Target, holo-[acyl-carrier-protein] synthase from Gammaproteobacteria: MIGIGTDIVEIERVEAVWRRHQERFERRILTPDEVRICRARTQPWRYLAKRFAAKEAIAKSMGTGIGIALSWQDIELRAAPSGAPVVHLSPRGSALARKKGGSRVLLSLSDERAYAVAFAVLLA

Starting antibody Fv: VH: QVQLVQSGAEVKKPGASVKVSCKAFGYIFYLYYMHWVRQAPGQGLEWVGWIFPMLGTTRYAQKFQGRVTMTRDTSISTAYMELSRLRSDDTAVYYCARFPEDTLDARASWGQGTMVTVSS VL: DIQMTQSPSSVSASVGDRVTIACQASQYIDDVLNWYQQRPGKAPQLLIYKADTLGSGVPSRFSGSGSGTDFTLTINSLQPEDFATYYCQQENSTGVTFGGGTKLEIK

The site comprised several target helices and the loop from Gly63 to Ser71. The heavy chain met target Val17, Phe25, Phe52, Glu56 and several arginines, while the light chain reached the loop and Lys99. Numbering is sequential along each chain. No variant was made or assayed; all structures and binding effects were computed.

## Variant 1

Heavy-chain Glu101→Tyr replaced a CDR-H3 residue that formed a salt bridge with target Arg28 and a backbone hydrogen bond with target Ile68. The mutation weakened predicted affinity. No reliable pose emerged, but losing the charge pair was plausibly costly in this background.

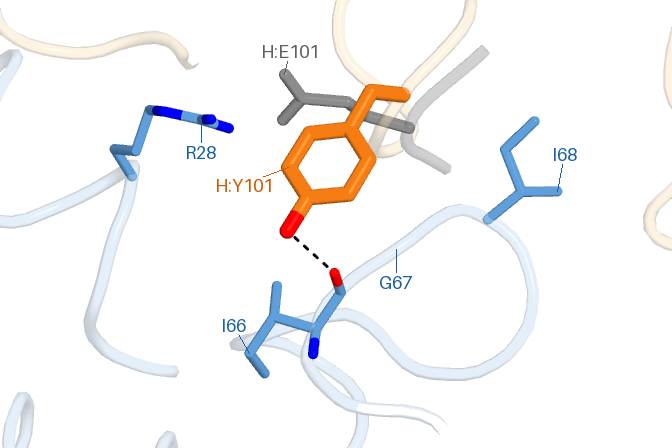
Heavy-chain Glu101→Tyr, with the old side chain gray, the new one orange, and target Arg28, Ile66, Gly67 and Ile68 blue. Here and below, any dashes link polar atoms that lie close in one sampled model; only those that persist from model to model count as bonds in the text.

## Variant 2

Heavy-chain Tyr32→Asn removed a CDR-H1 ring that lay against target Arg28. Modelled binding regressed from the incumbent, still the starting design. The pose was uncertain, though a small amide probably covered the arginine less well.

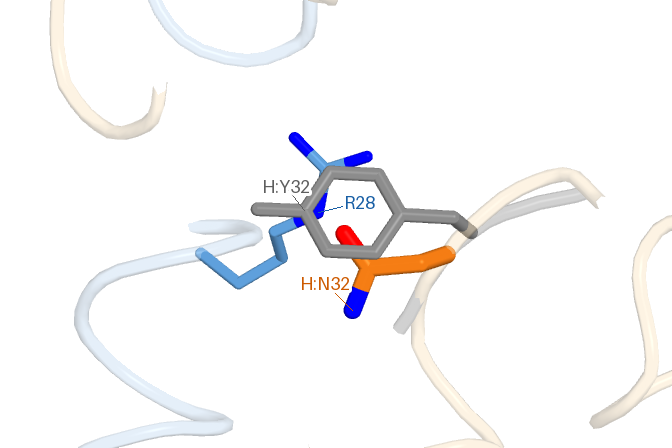
Heavy-chain Tyr32→Asn beside target Arg28.

## Variant 3

Light-chain Asn92→Phe changed a CDR-L3 residue that only grazed target Gly63 and Thr64. The predicted hold was firmer, and this variant became the incumbent. Phe92 rested against target Leu96 and Lys100, suggesting a gain from burying nonpolar surface. Light-chain Thr94 also gained contact with target Thr64.

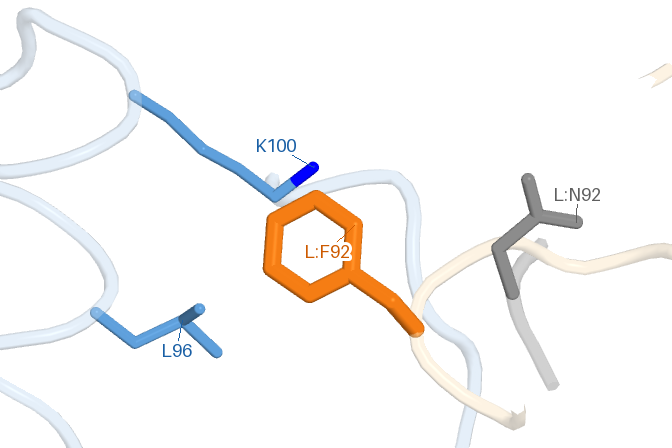
Light-chain Asn92→Phe near target Leu96 and Lys100, with the old binder laid onto the new pose.

## Variant 4

Heavy-chain Glu101→Tyr was combined with light-chain Thr94→Glu, replacing residues that contacted target Arg28 and Thr64, respectively. Predicted affinity fell sharply. The complex could not be placed reliably, and this variant alone did not separate the two effects.

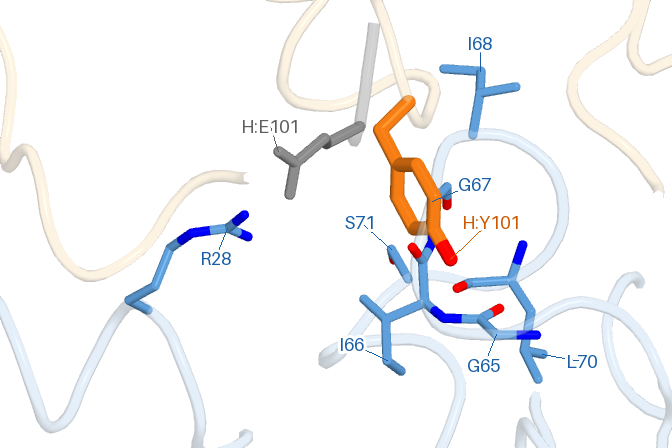
Heavy-chain Glu101→Tyr near target Arg28 and Ile68, with the variant laid onto the earlier pose.

## Variant 5

Heavy-chain Ile28→Lys and Tyr32→Trp altered CDR-H1, where the isoleucine touched target His21 and Arg24 and the tyrosine touched target Arg28. Computed binding fell below that of the incumbent, with no dependable pose. Charge repulsion near the arginines or crowding by the larger ring could have contributed.

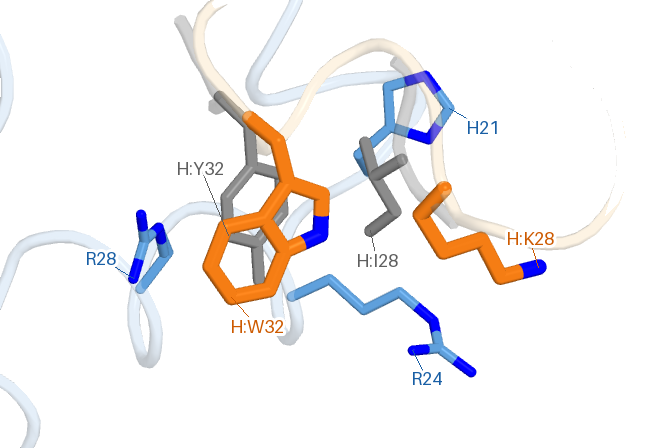
Heavy-chain Ile28→Lys and Tyr32→Trp beside target His21, Arg24 and Arg28.

## Variant 6

Light-chain Glu91→Arg reversed the charge of a CDR-L3 residue lying against target Ile68. Judged against the incumbent, the predicted hold was looser. Arginine may have fitted poorly beside the target loop, but the geometry was too uncertain to tell.

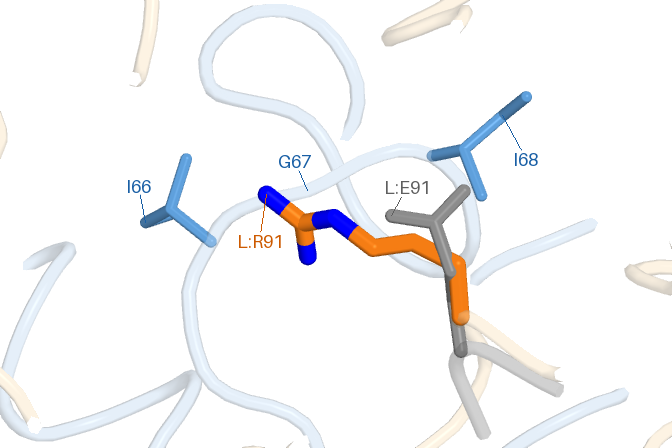
Light-chain Glu91→Arg near target Ile66, Gly67 and Ile68.

## Variant 7

Light-chain Thr94→Glu, this time alone, replaced the CDR-L3 contact with target Thr64. Predicted affinity was about the same, and the incumbent stayed. Glu94 touched target Gly65 while light-chain Phe92 picked up target Thr64, apparently an even exchange.

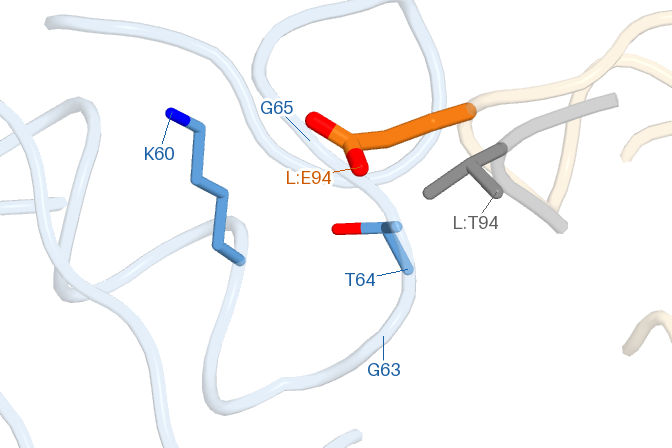
Light-chain Thr94→Glu near target Lys60, Thr64 and Gly65.

## Variant 8

Heavy-chain Glu101→Tyr, alone on the Phe92 incumbent, again removed a salt bridge to target Arg28. The result was a large predicted regression, without a trustworthy pose. This mutation was therefore probably sufficient to explain variant 4, and the interface at this stage seemed to depend on the glutamate.

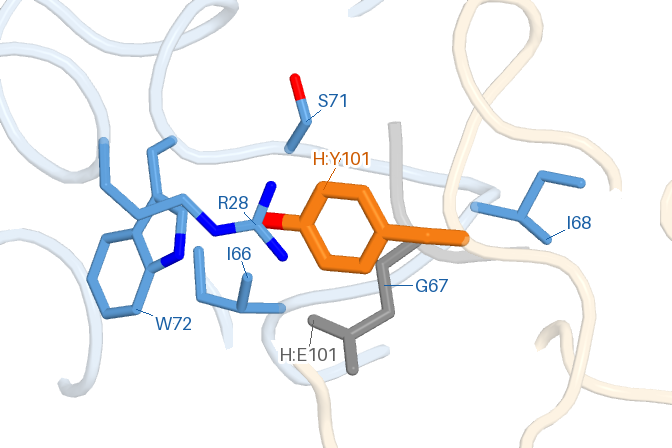
Heavy-chain Glu101→Tyr near target Arg28, Ile68 and Trp72.

## Variant 9

Heavy-chain Tyr30→Glu replaced a CDR-H1 residue that touched target Val17 and hydrogen-bonded to target His21. The modelled hold was firmer, and the mutation was carried forward. Glu30 kept the Val17 contact and formed a salt bridge with target Arg20, so an acid likely suited this basic helix. Heavy-chain Phe52 and Met54 also gained contacts, although heavy-chain Leu31 lost its backbone hydrogen bond to target Arg28.

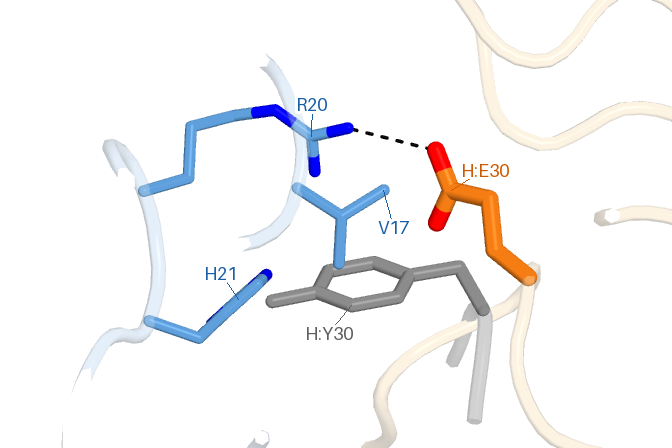
Heavy-chain Tyr30→Glu beside target Val17, Arg20 and His21.

## Variant 10

Light-chain Tyr28→Phe removed the hydroxyl from a CDR-L1 residue that lay against target Lys99 and hydrogen-bonded to it. Predicted affinity was essentially unchanged, and the tyrosine was retained. The ring contact survived, suggesting that the hydrogen bond added little.

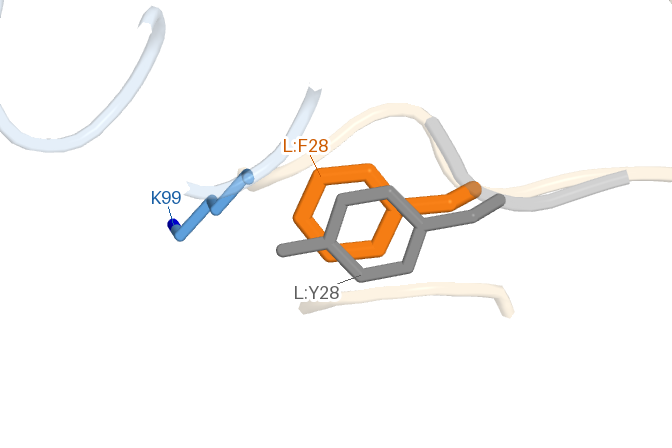
Light-chain Tyr28→Phe beside target Lys99.

## Variant 11

Heavy-chain Tyr33→Lys replaced a CDR-H1 residue that hydrogen-bonded to target Glu56 and touched target Ile66. This was a large predicted improvement and gave a new incumbent. Lys33 hydrogen-bonded to the Ile66 backbone, and light-chain Lys50 and Glu91 gained contact with target Ile68, while polar links to target Lys99 were lost. A slender, flexible donor may have let the target loop sit closer.

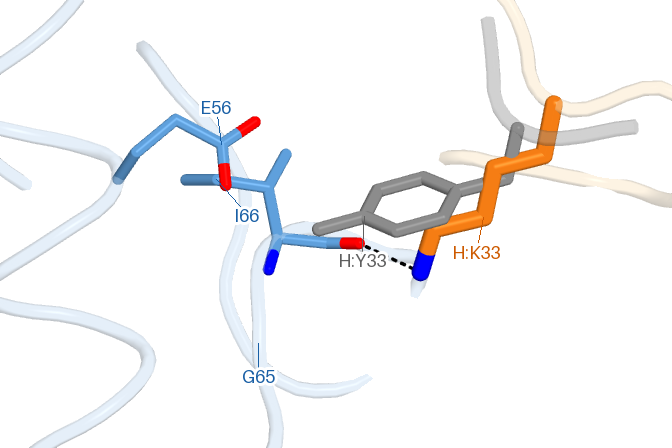
Heavy-chain Tyr33→Lys near target Glu56, Gly65 and Ile66.

## Variant 12

Heavy-chain Ile28→Leu and Glu101→Trp changed the contact with target His21 and Arg24 and the salt bridge to target Arg28, respectively. Together they weakened predicted affinity. Leu28 kept its partners and reached Arg28, while Trp101 lay against target Arg28, Ile66, Gly67 and Trp72. This packing apparently did not offset the losses, which included the salt bridge, heavy-chain Phe52 and Leu55 contacts with target Glu56, and a hydrogen bond from heavy-chain Thr74 to target Arg13. Neither mutation was tested alone.

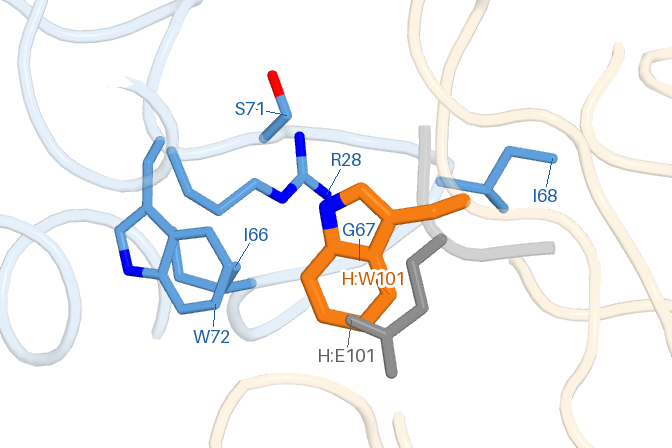
Heavy-chain Glu101→Trp near target Arg28, Ile66, Gly67 and Trp72.

## Variant 13

Light-chain Thr94→Glu was repeated on the Lys33 incumbent, where the threonine only brushed target Gly63. The predicted hold was neither appreciably firmer nor looser, and the mutation was not kept. Glu94 again met target Gly65, consistent with a tolerant position.

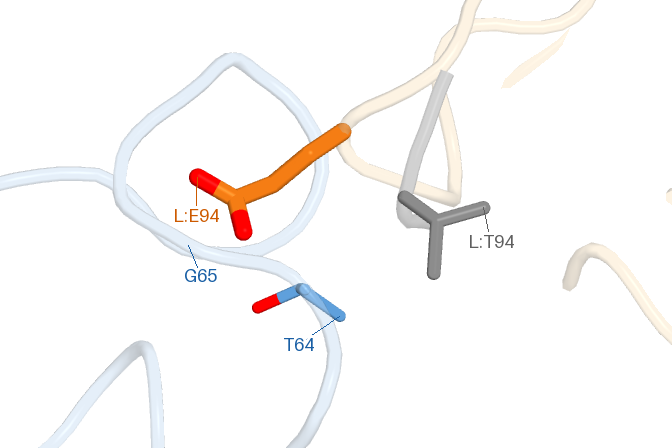
Light-chain Thr94→Glu beside target Thr64 and Gly65.

## Variant 14

Heavy-chain Met54→Leu was paired with light-chain Phe92→Thr. The CDR-H2 methionine had touched target Arg13, Val17, Phe25 and Phe52, and the phenylalanine had touched target Leu96. Predicted affinity weakened greatly. Leu54 retained only Arg13 and Phe52, and Thr92 made no consistent contact. Reduced hydrophobic burial at either site, or both, was the likely cause.

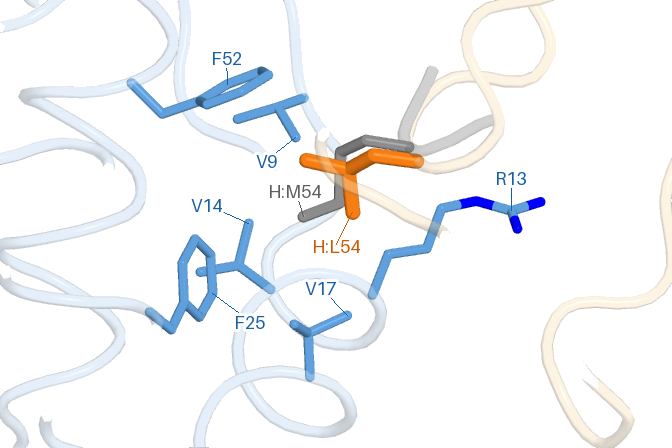
Heavy-chain Met54→Leu near target Arg13, Val17, Phe25 and Phe52.

## Variant 15

Heavy-chain Tyr32→Phe and Met54→Phe altered the ring against target Arg28 and the methionine in the same hydrophobic patch. Modelled binding regressed from the incumbent. Phe32 still touched Arg28; Phe54 gained target Val9 and Val14 but lost target Phe25 and a backbone hydrogen bond to target Arg13. Either the rigid ring at 54 or the missing hydroxyl at 32 could have been responsible.

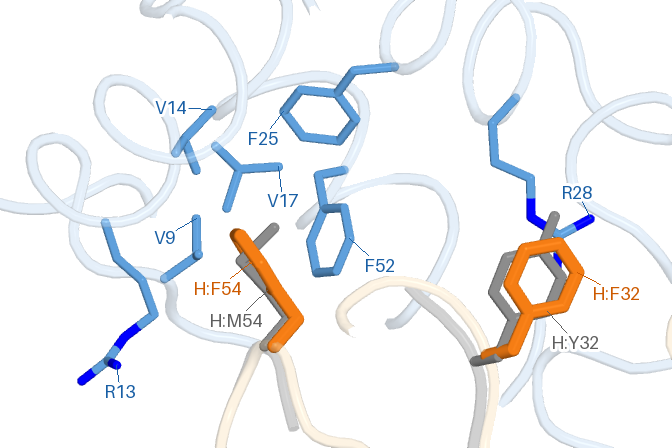
Heavy-chain Tyr32→Phe and Met54→Phe near target Val9, Arg13, Phe25 and Arg28.

## Variant 16

Heavy-chain Phe52→Asn and Glu101→Tyr replaced a CDR-H2 ring touching target Phe52 and Glu56 and the acid paired with target Arg28. Judged against the incumbent, the predicted hold was firmer, and both mutations were kept. Asn52 hydrogen-bonded to Glu56. Tyr101 lay against target Ile66, Gly67 and Trp72 and preserved the backbone hydrogen bond with target Ile68, while heavy-chain Asp102 and Asp105 formed salt bridges with Arg28.

Tyr101 had been unfavorable in earlier variants, so its effect appeared to depend on context. Heavy-chain Asn52, or the intervening Glu30 and Lys33, may have helped accommodate it, but the individual contributions were not resolved.

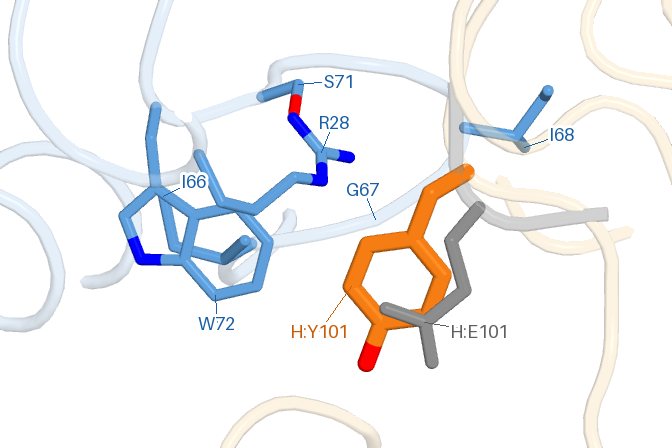
Heavy-chain Glu101→Tyr near target Arg28, Ile66, Gly67 and Trp72.

## Best design and target preferences

Variant 16 ranked highest, with predicted binding far better than that of the starting design. It carried heavy-chain Tyr30→Glu, Tyr33→Lys, Phe52→Asn and Glu101→Tyr, and light-chain Asn92→Phe.

Final sequence: VH: QVQLVQSGAEVKKPGASVKVSCKAFGYIFELYKMHWVRQAPGQGLEWVGWINPMLGTTRYAQKFQGRVTMTRDTSISTAYMELSRLRSDDTAVYYCARFPYDTLDARASWGQGTMVTVSS VL: DIQMTQSPSSVSASVGDRVTIACQASQYIDDVLNWYQQRPGKAPQLLIYKADTLGSGVPSRFSGSGSGTDFTLTINSLQPEDFATYYCQQEFSTGVTFGGGTKLEIK

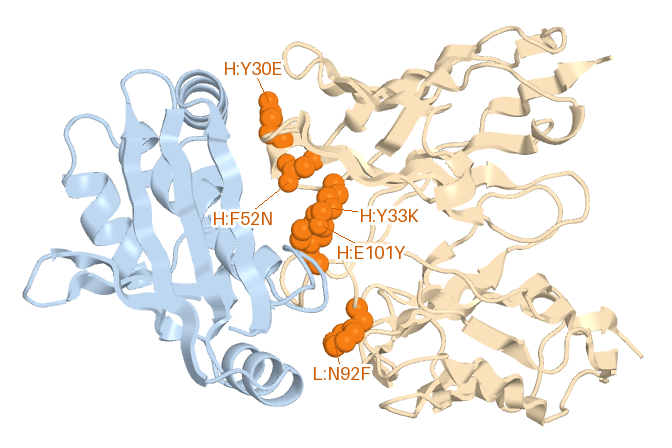
The final complex, with the target pale blue, the binder pale orange and the mutated side chains as orange spheres.

The predictions favored nonpolar side chains on two target patches: heavy-chain Met54 and Leu55 around target Val9, Val17 and Phe52, and an aromatic ring at light-chain 92 against target Leu96 and Lys100. They also favored acids facing the target's arginines, with heavy-chain Glu30 at Arg20 and Asp102 and Asp105 at Arg28. Lysine was preferred at heavy-chain 33 as a donor to the target loop backbone, and heavy-chain Asn52 and Tyr101 were favored together, facing target Glu56 and Trp72, respectively.

The predictions disfavored asparagine at heavy-chain 32, arginine at light-chain 91, reduced coverage of both hydrophobic patches at once, and an aromatic residue at heavy-chain 101 without the accompanying changes. The substitutions tested alone at light-chain 28 and 94 made little predicted difference.